# Designing a Nanobody Against a *Legionella* Sensory Histidine-Kinase / Response Regulator

The target is a sensory histidine-kinase / response regulator from *Legionella*, possibly just one domain of it.

Target sequence: MENNQGKRSSDALENKPDLLNLANFPLLNEQAGLNTANSKSVLAEMLTIMVNDSLPNDLARMKEAHDLNDWESTQNIAHKIKGGAVYLGTVRLKMACQHLEHYWKSGHSELLEPLYQQVITVINDSLEAMNDWLEKHG

Starting nanobody, our first template: EVQLVESGGGLVQPGGSLRLSCAASGGDDGGDFWGWFRQAPGKEREFVAAIFVEGGGGAYADSVKGRFTISADNSKNTAYLQMNSLKPEDTAVYYCAKNDDDGDLDWGQGTLVTVSS

Co-folded model of the target and the binder:
């Protein structure tokens, strides 16, 4: 009782360290991507578009918005990336983008920078995982 | 959260063409992923086509590759499916899908395409 550090702010921020710990989410869940694509050849096409066009462009746009301290645009781009990630089974990428977007929407600012840096890291790791998958199955 | 309305379905003879449209409203237009799916009676819903970037290439199911073309006009928050060289096996209810703000898939009500001689 006396060591209570107060109530949690909201359900979206249940545990701040957990927002920055995505190790439990895979970079690419093949079965989740196959549930959408119905075949490995279609999944390969979808991943190819993501790796060669969509994600590199979004990464550049996100870095540019961040350099301008434009958090609204930064999280809007994260929202776009999340949309593709849901279809592809890039689960860690989905979660990284969602955490930044929801945190910004909560009105808090303390964790925006570390959440952004997490998104950047996970984008690069996801690109590597998708390329590895494509080399095996493409 | 995102409202999706498909249109353009109908009855067409084999070898014919149709163009489907999907208009989205109420959602964020930040370049969300667009998908087309279809469901024939008694079958599971299956993937047809997807597009990530306006003006970019699409991904297609093998059964429709070369015959169908997905496109998007983000200024109108609309996606399209041009269907050429239609076959009886393309008969289905066609649905578009788009992610909402929470990352869940939202689906339209569907538009019926019937390909019959």
């Amino acid at each position: 009782m006396e060591n209570n550090q107060g109530k949690r702010s909201s359900d979206a921020l249940e545990n701040k360290p957990d927002l920055l710990n995505l190790a439990n989410f895979p970079l690419l869940n093949e079965q989740a991507g196959l549930n959408t694509a119905n075949s490995k050849s279609v999944l390969a096409e979808m991943l190819t578009i993501m790796v060669n066009d969509s994600l590199p462009n979004d990464l550049a746009r996100m870095k540019e918005a961040h350099d301008l301290n434009d958090w609204e645009s930064t999280q809007n781009i994260a929202h776009k990336i999340k949309g593709g990630a849901v279809y592809l089974g890039t689960v860690r990428l989905k979660m990284a983008c969602q955490h930044l977007e929801h945190y910004w929407k909560s009105g808090h600012s303390e964790l925006l920078e570390p959440l952004y840096q997490q998104v950047i890291t996970v984008i690069n790791d996801s690109l590597e995982a998708m390329n590895d998958w494509l080399e095996k199955h493409g | 959260e995102v409202q999706l309305v498909e249109s353009g379905g109908g009855l067409v003879q084999p070898g014919g063409s149709l163009r489907l449209s999907c208009a989205a409203s109420g959602g964020d237009d930040g370049g969300d992923f667009w998908g087309w799916f279809r469901q024939a009676p008694g079958k599971e819903r299956e993937f047809v086509a997807a597009i990530f970037v306006e003006g970019g290439g699409g991904a297609y199911a093998d059964s429709v590759k070369g015959r169908f073309t997905i496109s998007a006009d983000n200024s109108k928050n609309t996606a399209y499916l041009q269907m050429n060289s239609l076959k009886p096996e393309d008969t289905a209810v066609y649905y578009c899908a788009k992610n909402d703000d929470d990352g869940d898939l939202d689906w339209g009500q569907g538009t019926l395409v019937t390909v019959s001689s």

Residues are numbered sequentially along each chain shown. Everything that follows is computed, not measured: a model predicts each complex, and each effect comes from comparing the predicted interfaces.

## A59H

We begin in CDR2, the binder's second recognition loop, with A to H at position 59. In the template, the binder's A59 rests against E45 and M46 of the target.

Entry for A59H: relative to the template, predicted binding deteriorates, and by a wide margin. The template stays as it is. The model cannot place H59 with confidence, so there are no new contacts to read. My inference is size: histidine is much bulkier than alanine, and this spot may have no room for it.

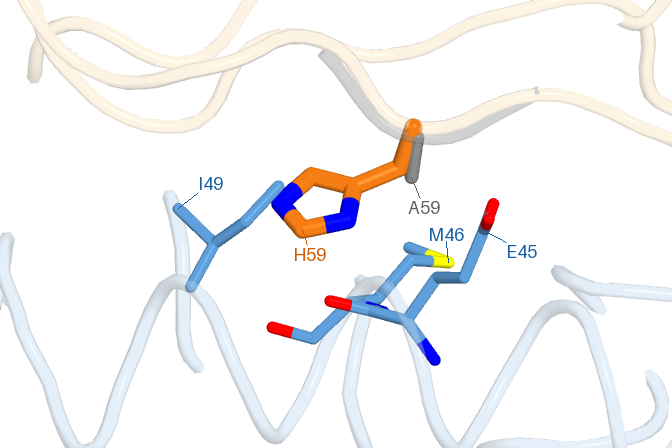
A59H in close-up, with the old side chain in gray, the new one in orange and target residues E45, M46 and I49 in blue; the variant is laid onto the earlier design's pose. Each close-up shows one of several predicted models, with close polar atoms joined by dashes; only those that persist from model to model count as bonds in the text.

## G57Y and N99P

Two changes come together here. In CDR2, G to Y at position 57 replaces a residue that only grazes the target's I49. In CDR3, N to P at position 99 replaces a side chain that hydrogen-bonds to the backbone of G83 and rests on G83 and V86.

Once both are made, the binder is predicted to grip the target more tightly than the template does, so this variant becomes the new template. Y57 now packs against I49, while P99 gives up the hydrogen bond and sits against G83 and Y87. Added nonpolar contact is a plausible reason, but the pair cannot tell us which change matters more.

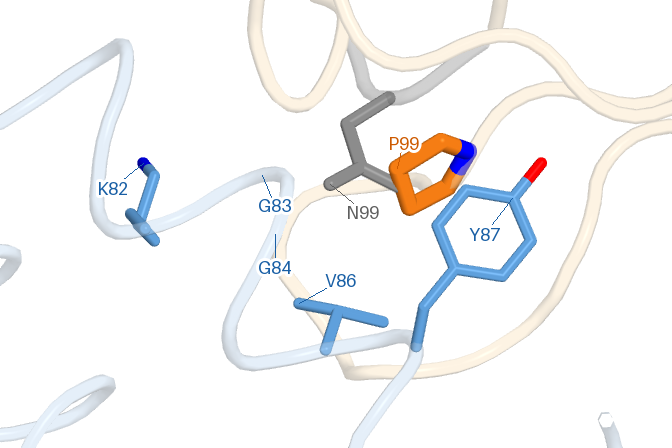
N99P in close-up, with target residues K82, G83, G84, V86 and Y87.

## D28R

Now CDR1, with D to R at position 28. The binder's D28 makes only slight contact with the target's H79.

D28R is evaluated for its effect on predicted binding, and the call is favorable. We carry it forward. R28 hydrogen-bonds to Q75 and N76, lies against H79 and forms a salt bridge with E101, though it also sits near K105, another positive charge. Elsewhere, the binder's D101 picks up a salt bridge with K105. The likely reason is the reversed charge: an arginine can pair with E101, where an aspartate would be repelled.

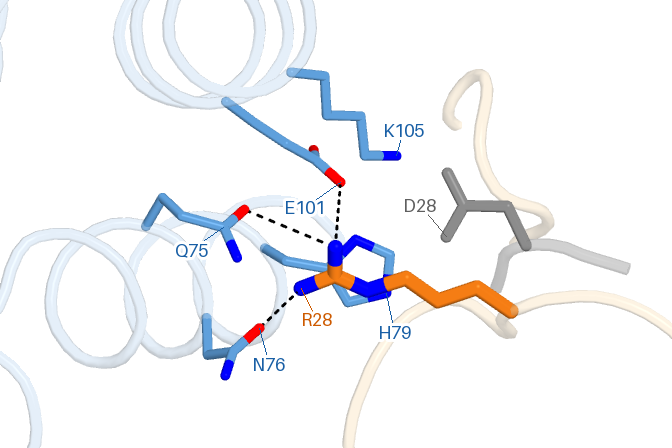
D28R in close-up, with target residues Q75, N76, H79, E101 and K105; the old binder is laid onto the new pose.

## A50V and K98R

This variant joins A to V at position 50, in CDR2, with K to R at position 98, in CDR3. In the template, A50 just reaches the target's M46, and K98 just reaches Y87.

When the two are introduced, the predicted complex is weaker, and the template is kept. Yet V50 gains contact with M46 and Y87, and R98 touches Y87 as lightly as K98 did. Other contacts shift: the binder's F52 loses L88, and D29 loses its backbone hydrogen bond to H79, while F33 reaches K80 and G35 gains a backbone hydrogen bond to Y87. The contacts point both ways, and don't settle the cause.

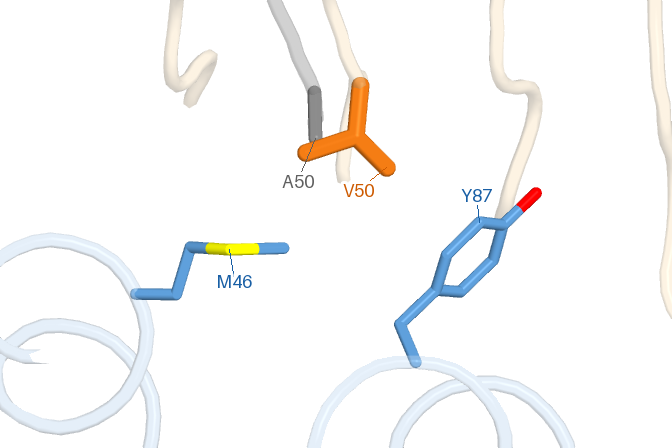
A50V in close-up, with target residues M46 and Y87.

## G30N and F33W

Back in CDR1, we have G to N at position 30 and F to W at position 33. G30 lies at the edge of H79, K80 and G83; F33 stacks its bulk against Y87.

Judged against the template, this variant's predicted hold on the target is neither firmer nor looser, so nothing is carried forward. N30 rests on H79. W33 spreads over I49, S54, G84 and Y87 and hydrogen-bonds to S54. Meanwhile, the binder's F52 loses M50 and L88, and D32 loses K80. Perhaps the larger aromatic ring gains contact at its own position only for neighbors to lose it.

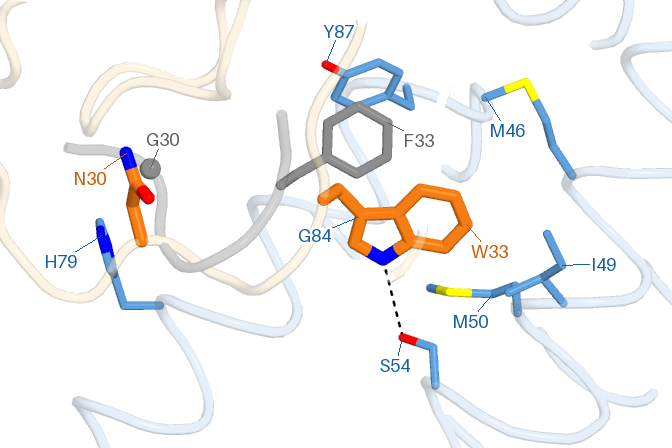
F33W and G30N in close-up, with target residues I49, M46, M50, S54, H79, G84 and Y87.

## R28K and A59K

Here R to K at position 28 meets A to K at position 59. R28 holds the contacts we saw with Q75, N76, H79 and E101, and A59 still sits against E45 and M46.

The predicted outcome of the pair is a large loss of binding to the target. The template stands. Neither lysine is placed with confidence. A59K puts a positive charge near E45, which might have helped, but a long side chain replacing alanine probably faces the same crowding as A59H. What R28K does by itself remains unknown.

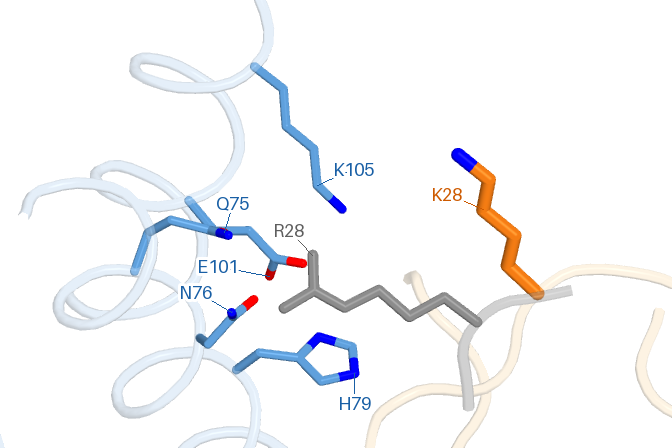
R28K in close-up, with target residues Q75, N76, H79, E101 and K105.

## R28G

This one isolates position 28: R to G, which removes the side chain and every contact it makes with Q75, N76, H79 and E101.

Entry for R28G: relative to the template, predicted binding deteriorates, and the arginine stays. G28 has no lasting contact with the target. The binder also loses D29's backbone hydrogen bond to H79 and D101's salt bridge with K105. With no other change in play, the loss fits the idea that this template benefits from the arginine's charge and reach.

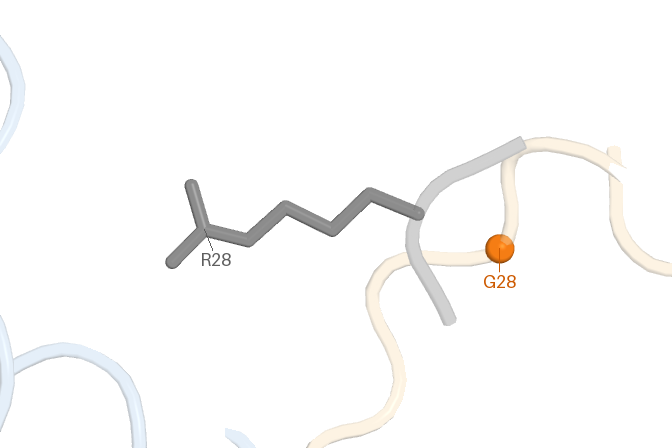
R28G in close-up, with the old binder laid onto the new pose; no target residue is close enough to be drawn.

## G31R and P99A

Next come G to R at position 31, in CDR1, and P to A at position 99, in CDR3. G31 brushes H79 and K80, while P99 sits against G83, V86 and Y87.

Once both are made, the binder is predicted to grip the target about as tightly as the template does, and we leave the template alone. R31 lies along K80, a residue of the same charge, which is not an obvious partner. A99 keeps G83 and V86 but loses Y87, and D29 loses its backbone hydrogen bond to H79. Any separate effects could be cancelling out.

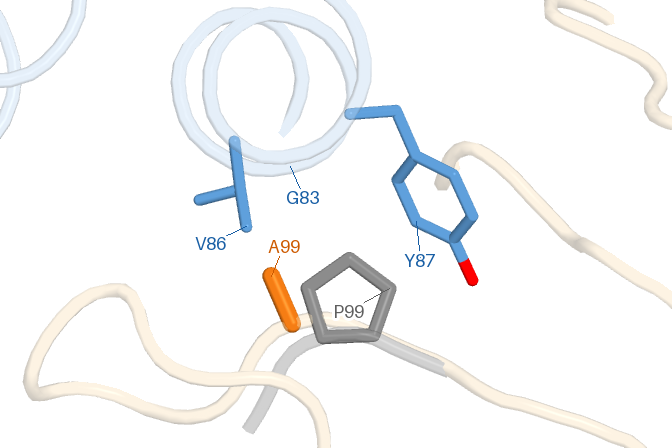
P99A in close-up, with target residues G83, V86 and Y87.

## R28L and D32E

Position 28 returns, now R to L, together with D to E at position 32. R28 has its polar and charged contacts; D32 rests on the target's K80.

The pair is evaluated for its effect on predicted binding, and the call is unfavorable. The template is unchanged. L28 finds no steady contact, E32 stays on K80, and the D101 to K105 salt bridge disappears. Leucine is sizeable but uncharged, so it cannot replace the pairing with E101; that is a likely reason, with D32E's share unresolved.

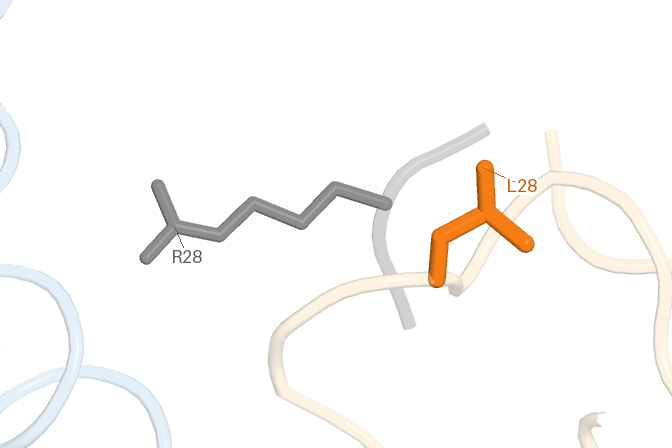
R28L in close-up, with the old binder laid onto the new pose; no target residue is close enough to be drawn.

## R28N and D102S

Now R to N at position 28, alongside D to S at position 102 in CDR3. R28's contacts are as before, and D102 lightly touches K82, K94 and Q98.

When these are introduced, the predicted complex is weaker, and neither is kept. N28 only skims H79 and K105. S102 touches the same three residues as D102 did, and P99 loses V86. Asparagine is polar but shorter and uncharged, so the lost pairing with E101 may again contribute.

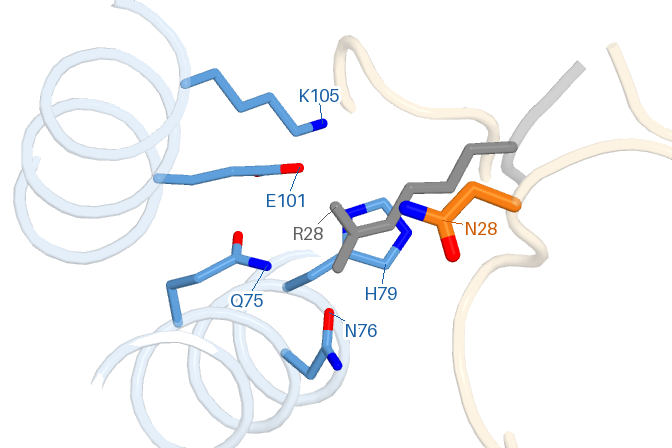
R28N in close-up, with target residues Q75, N76, H79, E101 and K105.

## D102N

Position 102 now changes alone, D to N. The aspartate is still only in light contact with K82, K94 and Q98.

Judged against the template, the D102N variant's predicted hold is neither firmer nor looser, and the template remains. N102 makes a backbone hydrogen bond to K94, and the binder's V53 moves onto K80. The aspartate's negative charge, though close to two lysines, seems to matter little here.

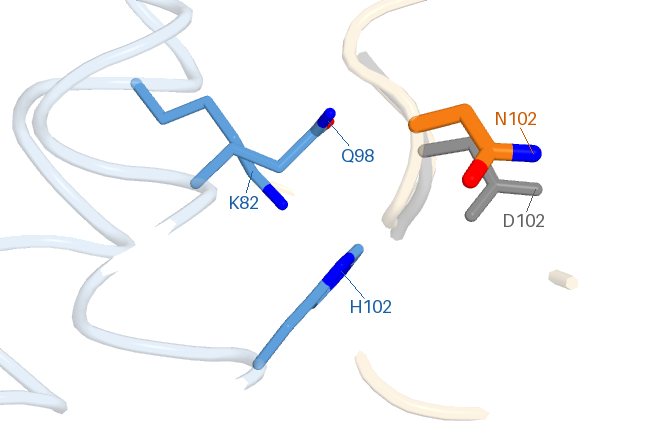
D102N in close-up, with target residues K82, Q98 and H102.

## G55V and Y57K

We return to CDR2 for G to V at position 55 and Y to K at position 57. G55 has no steady contact, and Y57 packs against I49.

The predicted outcome of the pair is a gain in binding to the target, and both changes enter the template. V55 rests on D53. K57 keeps I49 and adds a salt bridge with D53, while the binder's E54 forms one with R61. The D101 to K105 salt bridge is lost. A lysine facing an aspartate is a sensible charge match, but V55 arrives with it, so the credit is shared.

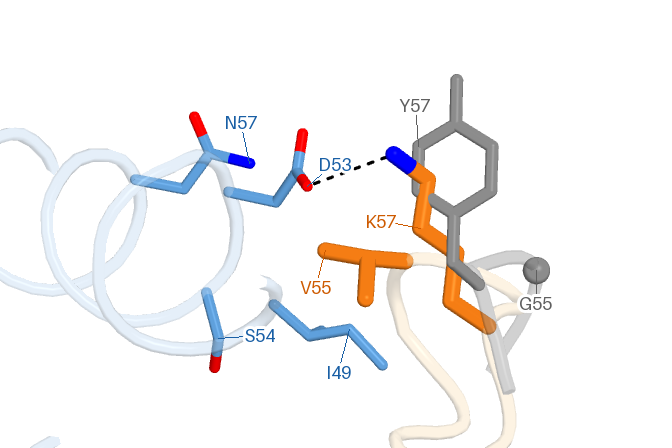
Y57K and G55V in close-up, with target residues I49, D53, S54 and N57.

## F33Y and G103L

This variant pairs F to Y at position 33 with G to L at position 103, in CDR3. F33 lies on G83, G84 and Y87; G103 barely reaches V86 and K94.

Entry for F33Y with G103L: relative to the template, predicted binding persists unchanged, and the template does too. Y33 adds a hydrogen bond to S54 and contact with K80, and L103 covers K82, K94, M95 and Q98. The added contacts bring no predicted benefit, and they don't tell us why.

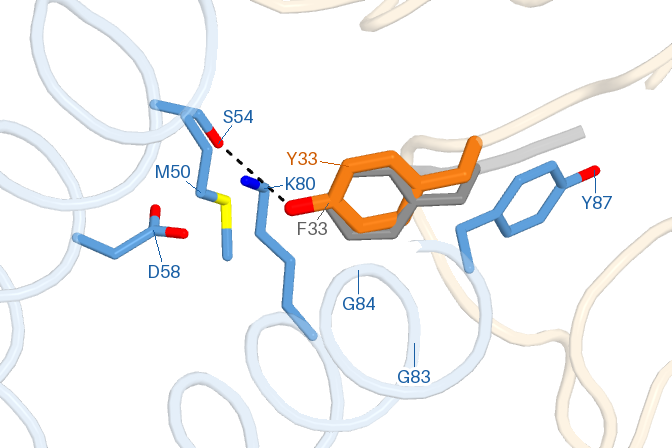
F33Y in close-up, with target residues M50, S54, D58, K80, G83, G84 and Y87.

## A50M and G103E

Here A to M at position 50 joins G to E at position 103. A50 grazes M46 and Y87; G103 grazes V86 and K94.

Once both are made, the binder is predicted to grip the target about as tightly as the template does. We keep the template. M50 settles against M46 and Y87, but the binder's F52 loses its contact with M46. E103 only skims V86. One nonpolar contact may simply be standing in for another.

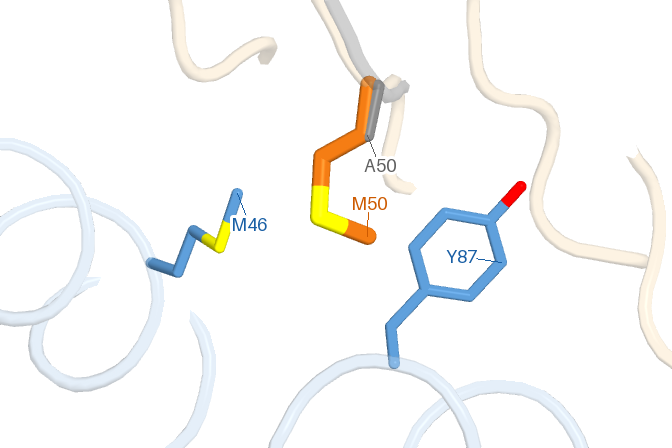
A50M in close-up, with target residues M46 and Y87.

## R28N and G30N

R to N at position 28 appears again, this time with G to N at position 30, on the template that carries V55 and K57. R28 still reaches Q75, N76, H79 and E101, while G30 has no steady contact.

The pair is evaluated for its effect on predicted binding, and the call is neutral. The template holds. Neither asparagine makes a steady contact, so the arginine's contacts vanish without a predicted cost. The contacts don't explain that. The arginine may matter less on this template, or G30N may compensate.

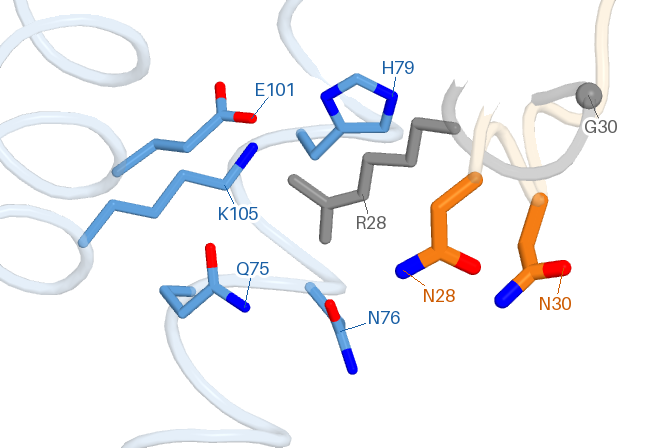
R28N and G30N in close-up, with target residues Q75, N76, H79, E101 and K105.

## F33V and G58A

This variant has F to V at position 33 and G to A at position 58, in CDR2. F33 packs on G83, G84 and Y87, and G58 lightly touches E45 and I49.

When the two are introduced, the predicted complex is tighter, and both are carried forward. V33 keeps only Y87, A58 touches what G58 touched, and the binder's E54 gains a hydrogen bond to N57. A smaller side chain at 33 may let its neighbors settle better, but the pair doesn't isolate that.

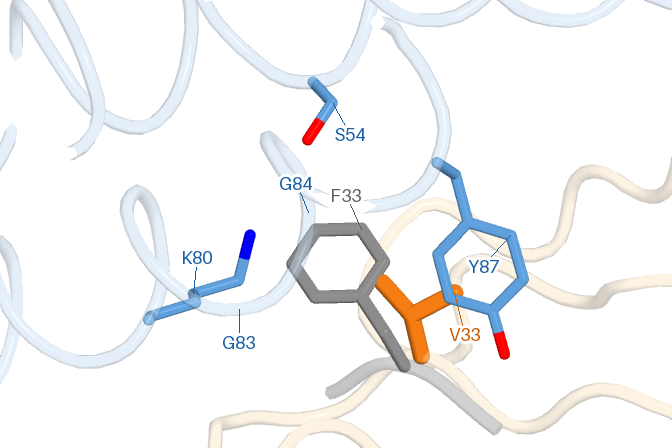
F33V in close-up, with target residues S54, K80, G83, G84 and Y87.

## The overall best

That last variant is the overall best, and its predicted binding is far better than the starting design's. It carries R28, V33, V55, K57, A58 and P99.

Final sequence: EVQLVESGGGLVQPGGSLRLSCAASGGRDGGDVWGWFRQAPGKEREFVAAIFVEVGKAAYADSVKGRFTISADNSKNTAYLQMNSLKPEDTAVYYCAKPDDDGDLDWGQGTLVTVSS

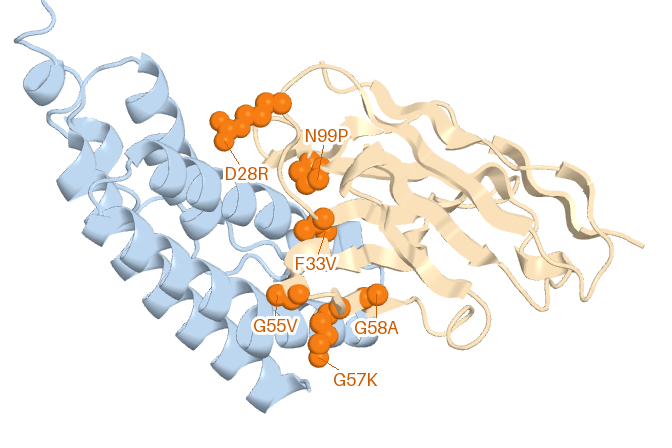
The whole final complex, with the target in pale blue, the binder in pale orange, and the side chains that differ from the start as orange spheres.

## What this target wants from a binder

The predictions favor a nonpolar core ringed by matched charges. In the final model, the binder's F47 and F52 cover the target's M46, with F47 also on V42 and F52 on I49. L105 and P99 meet V86 and Y87. The two phenylalanines and L105 were never varied, so their importance is inferred from contacts alone.

Around that core, the target offers acids for basic side chains. K57 suits D53, although its gain came with V55. R28 suits E101: removing it alone was predicted to hurt, but on a later template asparagine, paired with G30N, cost nothing. Favor arginine there, without treating it as indispensable.

The target also offers bases for acidic side chains. E54 reaches K80 and R61, D32 reaches K80, D101 reaches K105 and D104 reaches K94. Position 102 is more relaxed, since asparagine did as well as aspartate.

Keep position 59 small: histidine alone was predicted to be very costly, and lysine appeared in another large loss. Position 50 gave no gain with valine or methionine, each tested alongside another change, so alanine remains a reasonable choice. At 33, the larger tryptophan and the more polar tyrosine brought no predicted gain in their pairs, while valine was part of an improvement. Proline at 99 likewise arrived in a favorable pair, and alanine there, in another pair, was neutral.

The broader caution is that more contact is not automatically better. Here the predictions favor side chains that match the target's charge and fit the room available, without disturbing neighbors that already hold on.